The target is a DUF309 domain-containing protein from unclassified Acidobacteriota.

Target sequence: MNPEAKQENLRRGLELFNQRRFFDCHEALEAIWLEESESEKPFYQGLIQVAAGFHQLLEKRNPKGALSLVGAGAEKLRRYPPDSHGLDVAGLLRALEPWLAHLAAHGPTDDPPLPLLRPSR

Starting nanobody, numbered sequentially along the chain: EVQLVESGGGLVQPGGSLTLSCAASGFTFSIFIMAWYRQAPGKKRELVAGIRVNGSTDYADSVKGRFTISRDNAKNSVYLQMNSLRAEDTAVYYCAAFSILRGGPPSRGGYWGQGTLVTVSS

The predicted pose of the binder on its target:
């Protein structure tokens, strides 16, 4: 995949994530992941797992699966710089923290705001 | 026990064709992404082709139009048809299986076969 196609798939993935089209988001990111280097594959897997976790929560009504996937994704993303690949990873991770706590407590309170995935600048 | 067994490698002339096969066992084949990677001496392992659960395919730019990946879920098999082979296609070819949505071992890159050698030489 040439750099321009990678950037377009990443931009599309961000759009789909923020539109809450989490299944479609993970599909766009898989194309990048397949060609990515061994050192960077876990980064895209982390993003894919976060998107898949919210898909499980919102579309499949599976909060246990959501906790497992979002947790695994966040753990991978923490291994990378806060602005990796031009994304606000730190902002995403901050938004995921209340979700992980909420899901672990079996959510008797109102849901936290859904996360956004933004360019770092 | 998970096994991925490649076959079909060998010596072929430039411009020739080969079909690689990978027989899978020990996991639910139909829900895994299947892919072919290759590694030439002194080079990093690289994606050749991938086929996703929904049948969508991805190809490295260097093989587009020459190679075709396919899967047969009934036979637990994935194939790579390689046409118009070039010297630069010489490598060990590995079958790989991934479930991106699972963590833990063997999640360090999925399940891998032991490889089959393809040599393109006159």
């Amino acid at each position: 995949m040439n750099p321009e196609a990678k950037q377009e798939n990443l931009r599309r993935g961000l759009e789909l994530f923020n539109q809450r089209r989490f299944f479609d988001c993970h599909e766009a990111l898989e194309a990048i992941w397949l060609e990515e280097s061994e050192s960077e594959k876990p980064f895209y897997q982390g993003l894919i797992q976060v998107a898949a976790g919210f898909h499980q929560l919102l579309e499949k009504r599976n909060p246990k699966g959501a906790l497992s996937l979002v947790g695994a994704g966040a753990e991978k993303l923490r291994r990378y710089p806060p602005d990796s690949h031009g994304l606000d990873v730190a902002g995403l991770l901050r938004a995921l923290e209340p979700w992980l706590a909420h899901l672990a407590a079996h959510g008797p309170t109102d849901d936290p705001p859904l996360p956004l995935l933004r360019p770092s600048r | 026990e998970v096994q991925l067994v490649e076959s079909g490698g060998g010596l072929v002339q430039p411009g020739g064709s080969l079909t690689l096969s990978c027989a899978a066992s020990g996991f639910t084949f139909s829900i895994f992404i299947m892919a072919w990677y290759r590694q030439a001496p002194g080079k990093k392992r690289e994606l050749v082709a991938g086929i996703r659960v929904n049948g969508s395919t991805d190809y490295a730019d260097s093989v587009k139009g020459r190679f075709t990946i396919s899967r047969d879920n009934a036979k637990n098999s994935v194939y790579l048809q390689m046409n118009s082979l070039r010297a630069e296609d010489t490598a060990v070819y590995y079958c790989a299986a991934f479930s991106i949505l699972r963590g833990g071992p063997p999640s360090r890159g999925g399940y891998w076969g032991q490889g089959t050698l393809v040599t393109v030489s006159s």

All structures and binding changes described here were computed, and none was confirmed by measurement.

## Round 1: D58Q

Introduced into the starting binder, D58Q was a large predicted improvement for binding. In CDR2, D58 had only rested against target L34. Glutamine kept that contact, packed against target A31, and hydrogen-bonded to the A31 backbone and E35. Its extra reach and lack of negative charge probably suited this acidic patch. Although binder R52 lost a hydrogen bond, this became the working design.

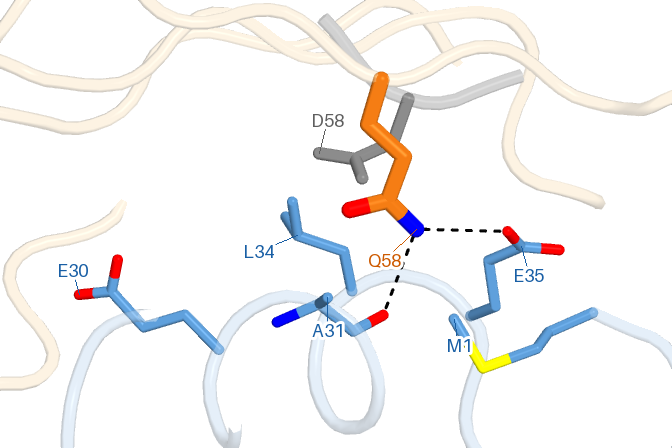
D58Q, with the old side chain gray, the new one orange, and target residues including A31, L34 and E35 blue. Throughout, dashed lines are the polar contacts of just the one model drawn; the discussion ignores those that don't recur across predictions.

## Round 2: I100Y

As I read the prediction, I100Y was a loss for binding. In CDR3, I100 had nestled against target E30, W33, Q45 and I48, its backbone hydrogen-bonded to Q49. Tyrosine contacted only target I48 and A52, suggesting that its ring fitted poorly. Isoleucine stayed.

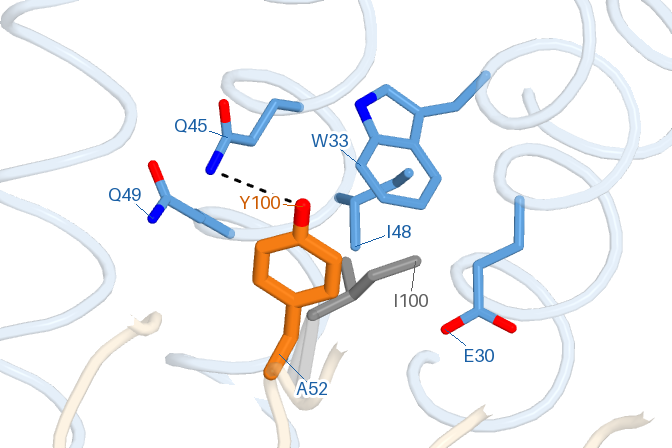
I100Y near target W33, Q45, I48 and A52, with the old binder laid onto the new pose.

## Round 3: F98I

F98I left predicted affinity about the same and was not kept. Both side chains lay against target W33, so this CDR3 position may need hydrophobic surface more than an aromatic ring.

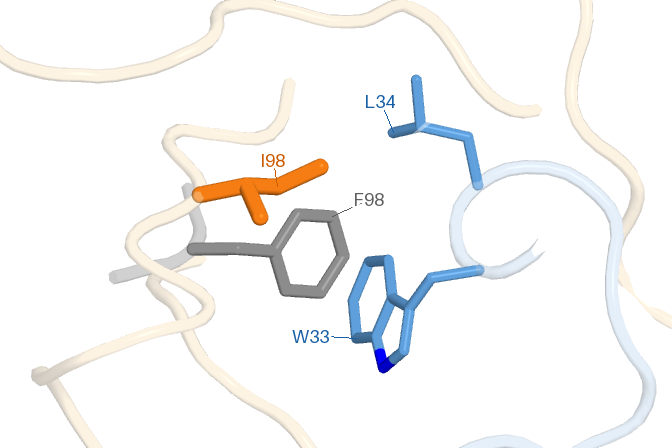
F98I beside target W33 and L34.

## Round 4: G103D

In this binder, G103D was a neutral change for predicted binding. The CDR3 glycine had grazed target Q45 and Q49, and aspartate merely grazed Q49 and A72, adding no firm contact. Glycine stayed.

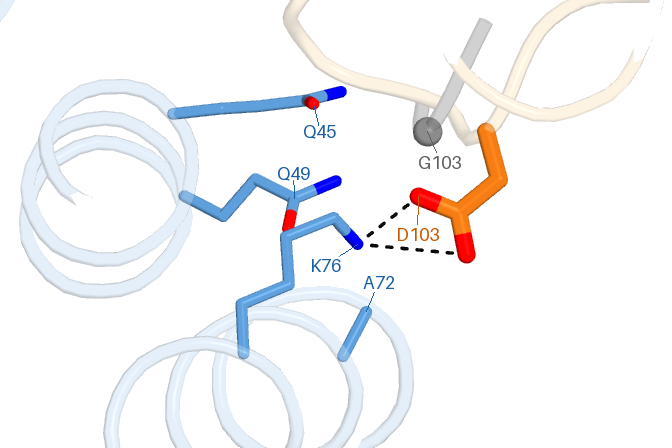
G103D near target Q45, Q49, A72 and K76.

## Round 5: R102S

I read R102S as making little difference to predicted binding. The CDR3 arginine had only brushed target Q49 and L69, so there was apparently little to lose when serine made no lasting contact. The substitution was not kept.

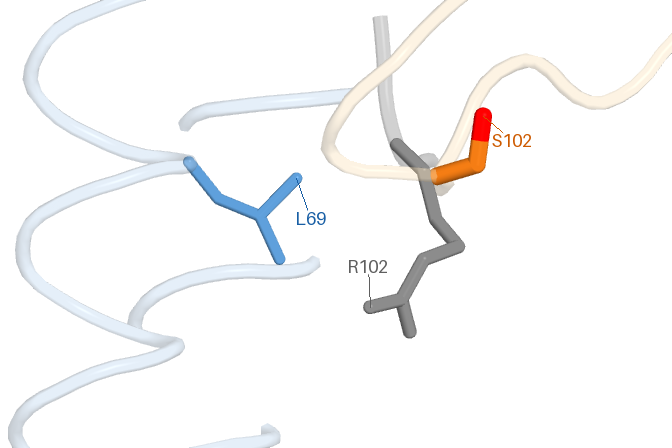
R102S near target L69.

## Round 6: I100L

I100L improved predicted affinity and entered the working design. Leucine retained the packing against target W33, Q45 and I48, while the E30 contact and the backbone bond to Q49 were absent from this model. Its different branching may fit better, but the contacts alone do not explain the gain.

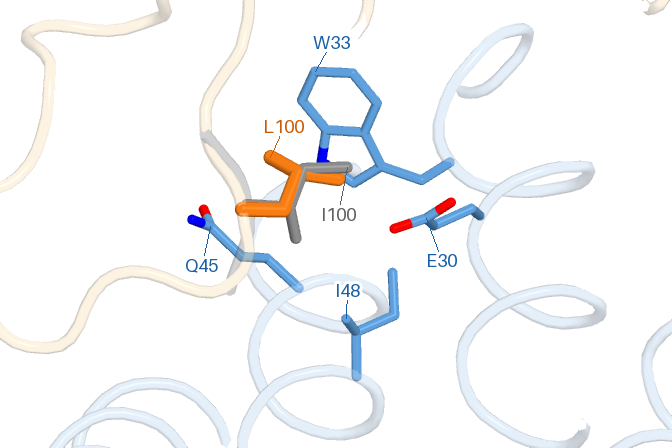
I100L among target E30, W33, Q45 and I48.

## Round 7: Q58G + G103T

Introduced together, Q58G + G103T improved predicted binding, and both were carried forward. Glycine gave up Q58's hydrogen bonds to target A31 and E35. T103 hydrogen-bonded to target S68 and packed against S68, L69 and A72, where G103 had hardly reached. Framework Y37 also shifted from target L34 and K41 to E38.

Threonine offers both a hydroxyl and a methyl group, which may suit this partly hydrophobic patch better than aspartate's charge. It plausibly outweighed the loss of Q58, though neither substitution was tested alone.

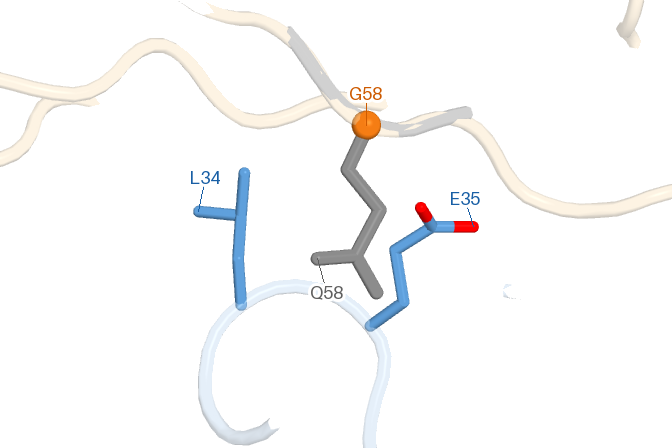
Q58G near target L34 and E35, with the old binder laid onto the new pose.

## Round 8: R52P + L101M

By my reading, R52P + L101M was a large predicted loss, and neither was kept. In CDR2, R52 had formed salt bridges with target E27 and E30, bonded to the E27 backbone, and packed against E30, A31 and L34. Proline kept only L34, and binder N54 lost its bond to target E27. In CDR3, M101 turned leucine's glancing contacts into packing against target F23, H26 and A52. Losing arginine's network seems the likelier cause, but the pair cannot settle that.

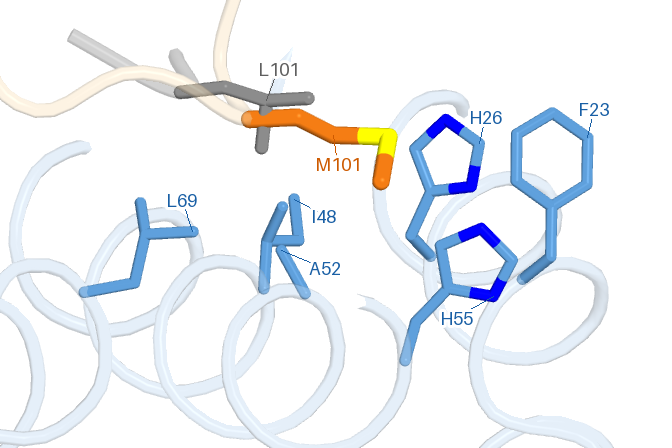
L101M near target F23, H26, A52 and L69.

## Round 9: N54S

N54S weakened predicted affinity and was set aside. The CDR2 asparagine had hydrogen-bonded to target E27, which the shorter serine scarcely reached in this pose. Binder Y37 also lost its hold on target E38.

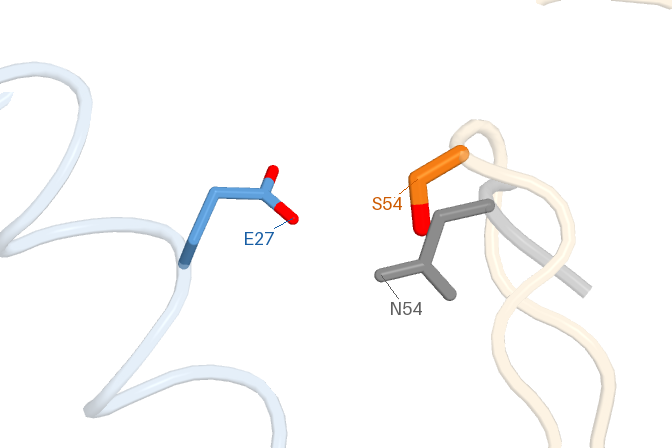
N54S beside target E27.

## Round 10: G50F + R52G

Placed in the working design, G50F + R52G was a major predicted setback and was dropped. In CDR2, G50 had lightly touched target L34, while R52 engaged target E27 and E30. The variant could not be placed reliably on the target, so its contacts are unknown. Added bulk and lost charge could each have contributed.

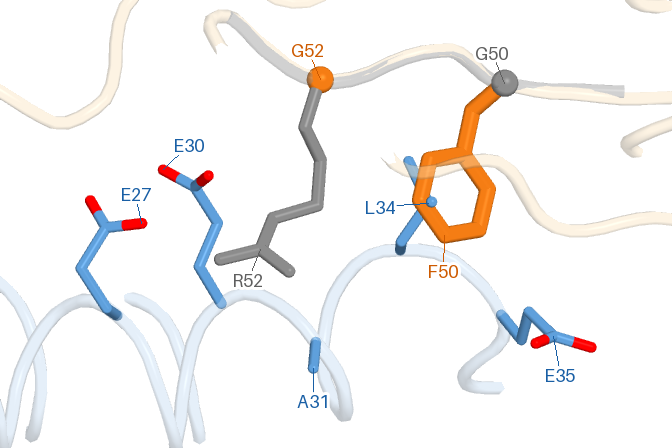
G50F + R52G laid onto the earlier design's pose, near target E27, E30, L34 and E35.

## Round 11: L100Q

The way I see the prediction, L100Q was a large loss for binding. Glutamine still met target W33 and I48, but lost leucine's Q45 packing and the backbone bonds to Q45 and Q49 seen in the working design. A polar amide probably suits this largely hydrophobic site poorly. Leucine stayed.

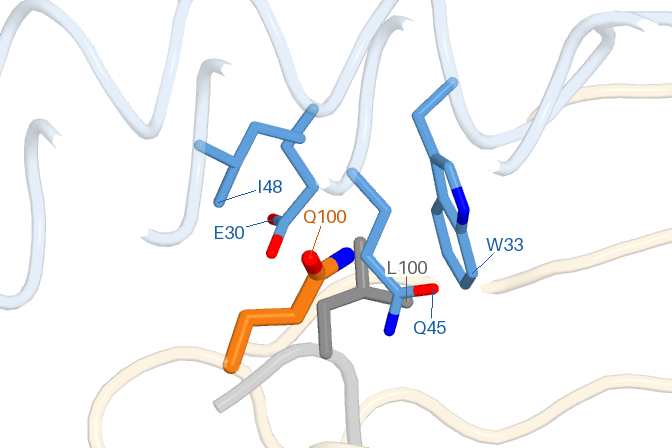
L100Q among target E30, W33, Q45 and I48.

## Round 12: R52Q

R52Q sharply weakened predicted affinity and was not kept. Glutamine preserved the bond to the target E27 backbone and the packing against E30 and A31, but lost the salt bridges and the L34 contact. This single substitution points to the value of positive charge here, consistent with both earlier pairs that removed arginine.

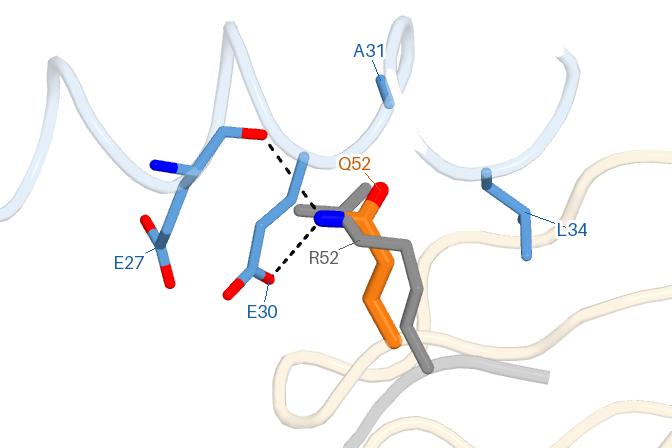
R52Q near target E27, E30, A31 and L34.

## Round 13: I33H

Introduced into CDR1, I33H was a large setback for predicted binding. Isoleucine had packed against target E30 and W33. Histidine kept W33 and hydrogen-bonded to E30, but that bond may not have repaid the cost of burying a polar ring. Isoleucine stayed.

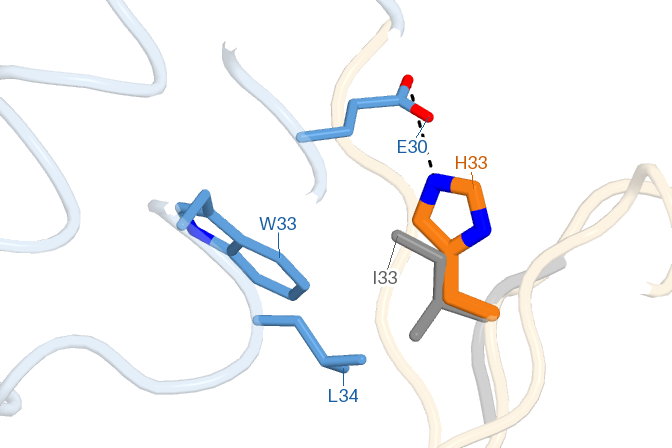
I33H beside target E30, W33 and L34.

## Round 14: F98R

I read F98R as a heavy predicted loss, and it was discarded. Like phenylalanine, arginine lay against target W33, and it added a salt bridge to E38. Since isoleucine had been tolerated, the likely problem was putting a charge where hydrophobic packing was needed.

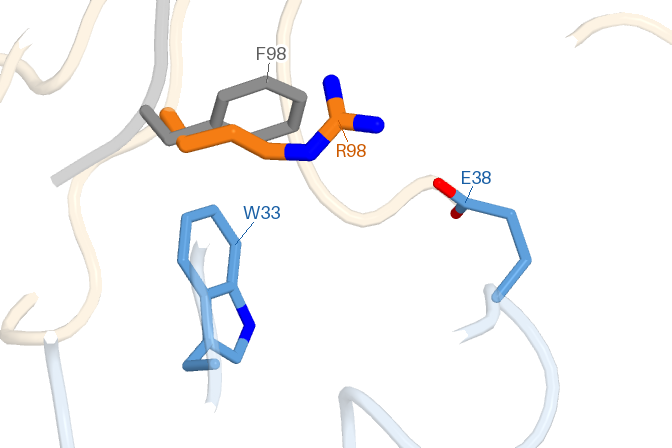
F98R with target W33 and E38.

## Round 15: Y59H

Y59H left predicted affinity essentially as it was and was not kept. Either ring only skimmed target E35, suggesting that this CDR2 position was peripheral.

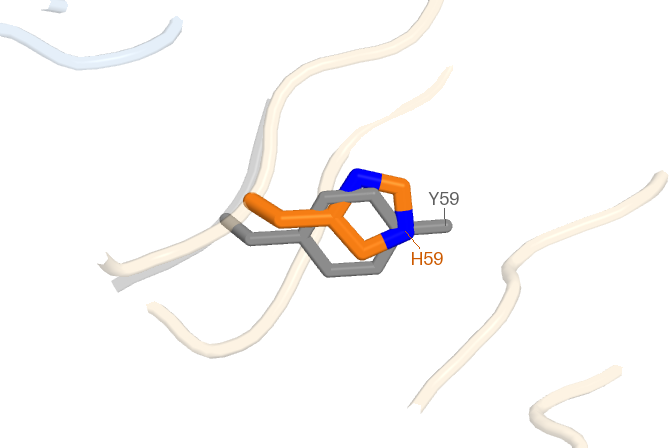
Y59H, with no target residue close enough to be drawn.

## Round 16: N54S + G58Q + S99N

Introduced together, N54S + G58Q + S99N improved predicted binding, and all three entered the working design. Q58 restored the hydrogen bonds to the target A31 backbone and E35 that glycine lacked. S54 kept asparagine's bond to target E27, unlike in round 9. In CDR3, S99 had brushed target Q45, whereas N99 made no consistent contact. Binder Y37 returned to the target L34 backbone.

Round 1 makes Q58 a plausible contributor, but no substitution here can be credited individually.

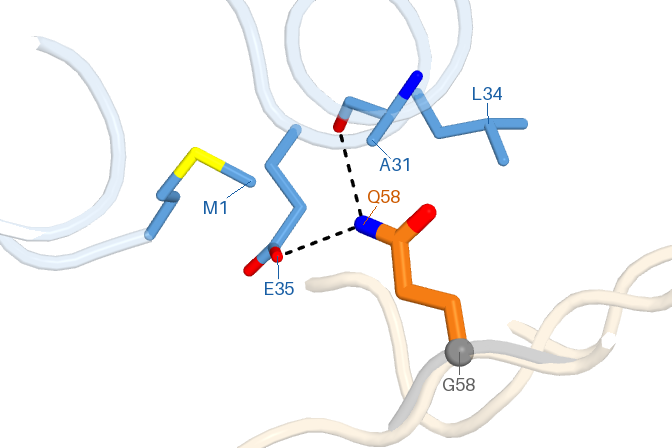
G58Q near target A31, L34 and E35, with the old binder laid onto the new pose.

## Round 17: L101Y

As I see it, L101Y was a predicted loss for binding. Tyrosine kept leucine's packing against target A52 and L69, added I48, and hydrogen-bonded to H26 and E30. These richer contacts do not explain the decline. Leucine stayed.

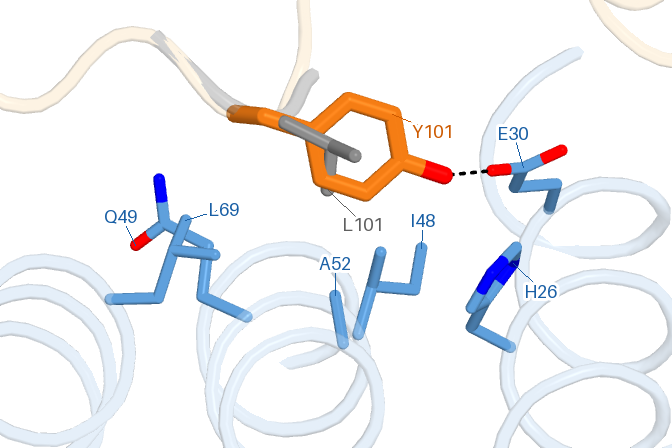
L101Y among target H26, E30, I48, A52 and L69.

## The final design

The best design came from round 16 and was predicted to bind far better than the start, from which it differed by N54S + D58Q + S99N + I100L + G103T.

Final sequence: EVQLVESGGGLVQPGGSLTLSCAASGFTFSIFIMAWYRQAPGKKRELVAGIRVSGSTQYADSVKGRFTISRDNAKNSVYLQMNSLRAEDTAVYYCAAFNLLRTGPPSRGGYWGQGTLVTVSS

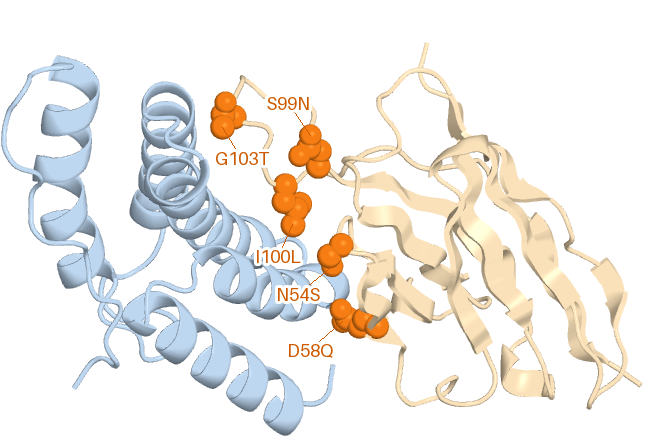
The final complex, with the target pale blue, the binder pale orange, and side chains that differ from the start as orange spheres.

## What this target wants

The predictions favored a hydrophobic center. Binder L100 sat against target W33, Q45 and I48, with backbone bonds to Q45 and Q49. Around it, binder I33 met target E30 and L34, binder F98 met target W33 and L34, and binder L101 met target A52 and L69. Isoleucine also served at position 98.

Beside that center, they favored arginine at binder position 52 near target E27 and E30, although the final model showed it only packing against E27. Glutamine suited position 58, bonding to target A31 and E35, and position 54 appeared to need a hydrogen-bond donor that reached target E27. Threonine at 103 probably helped at target S68, L69 and A72.

The predictions argued against replacing binder R52, leaving aspartate at 58, placing polar or charged side chains at 33, 98 or 100, and putting tyrosine at 100 or 101. At these hydrophobic positions, an added hydrogen bond or salt bridge was not enough to improve predicted binding.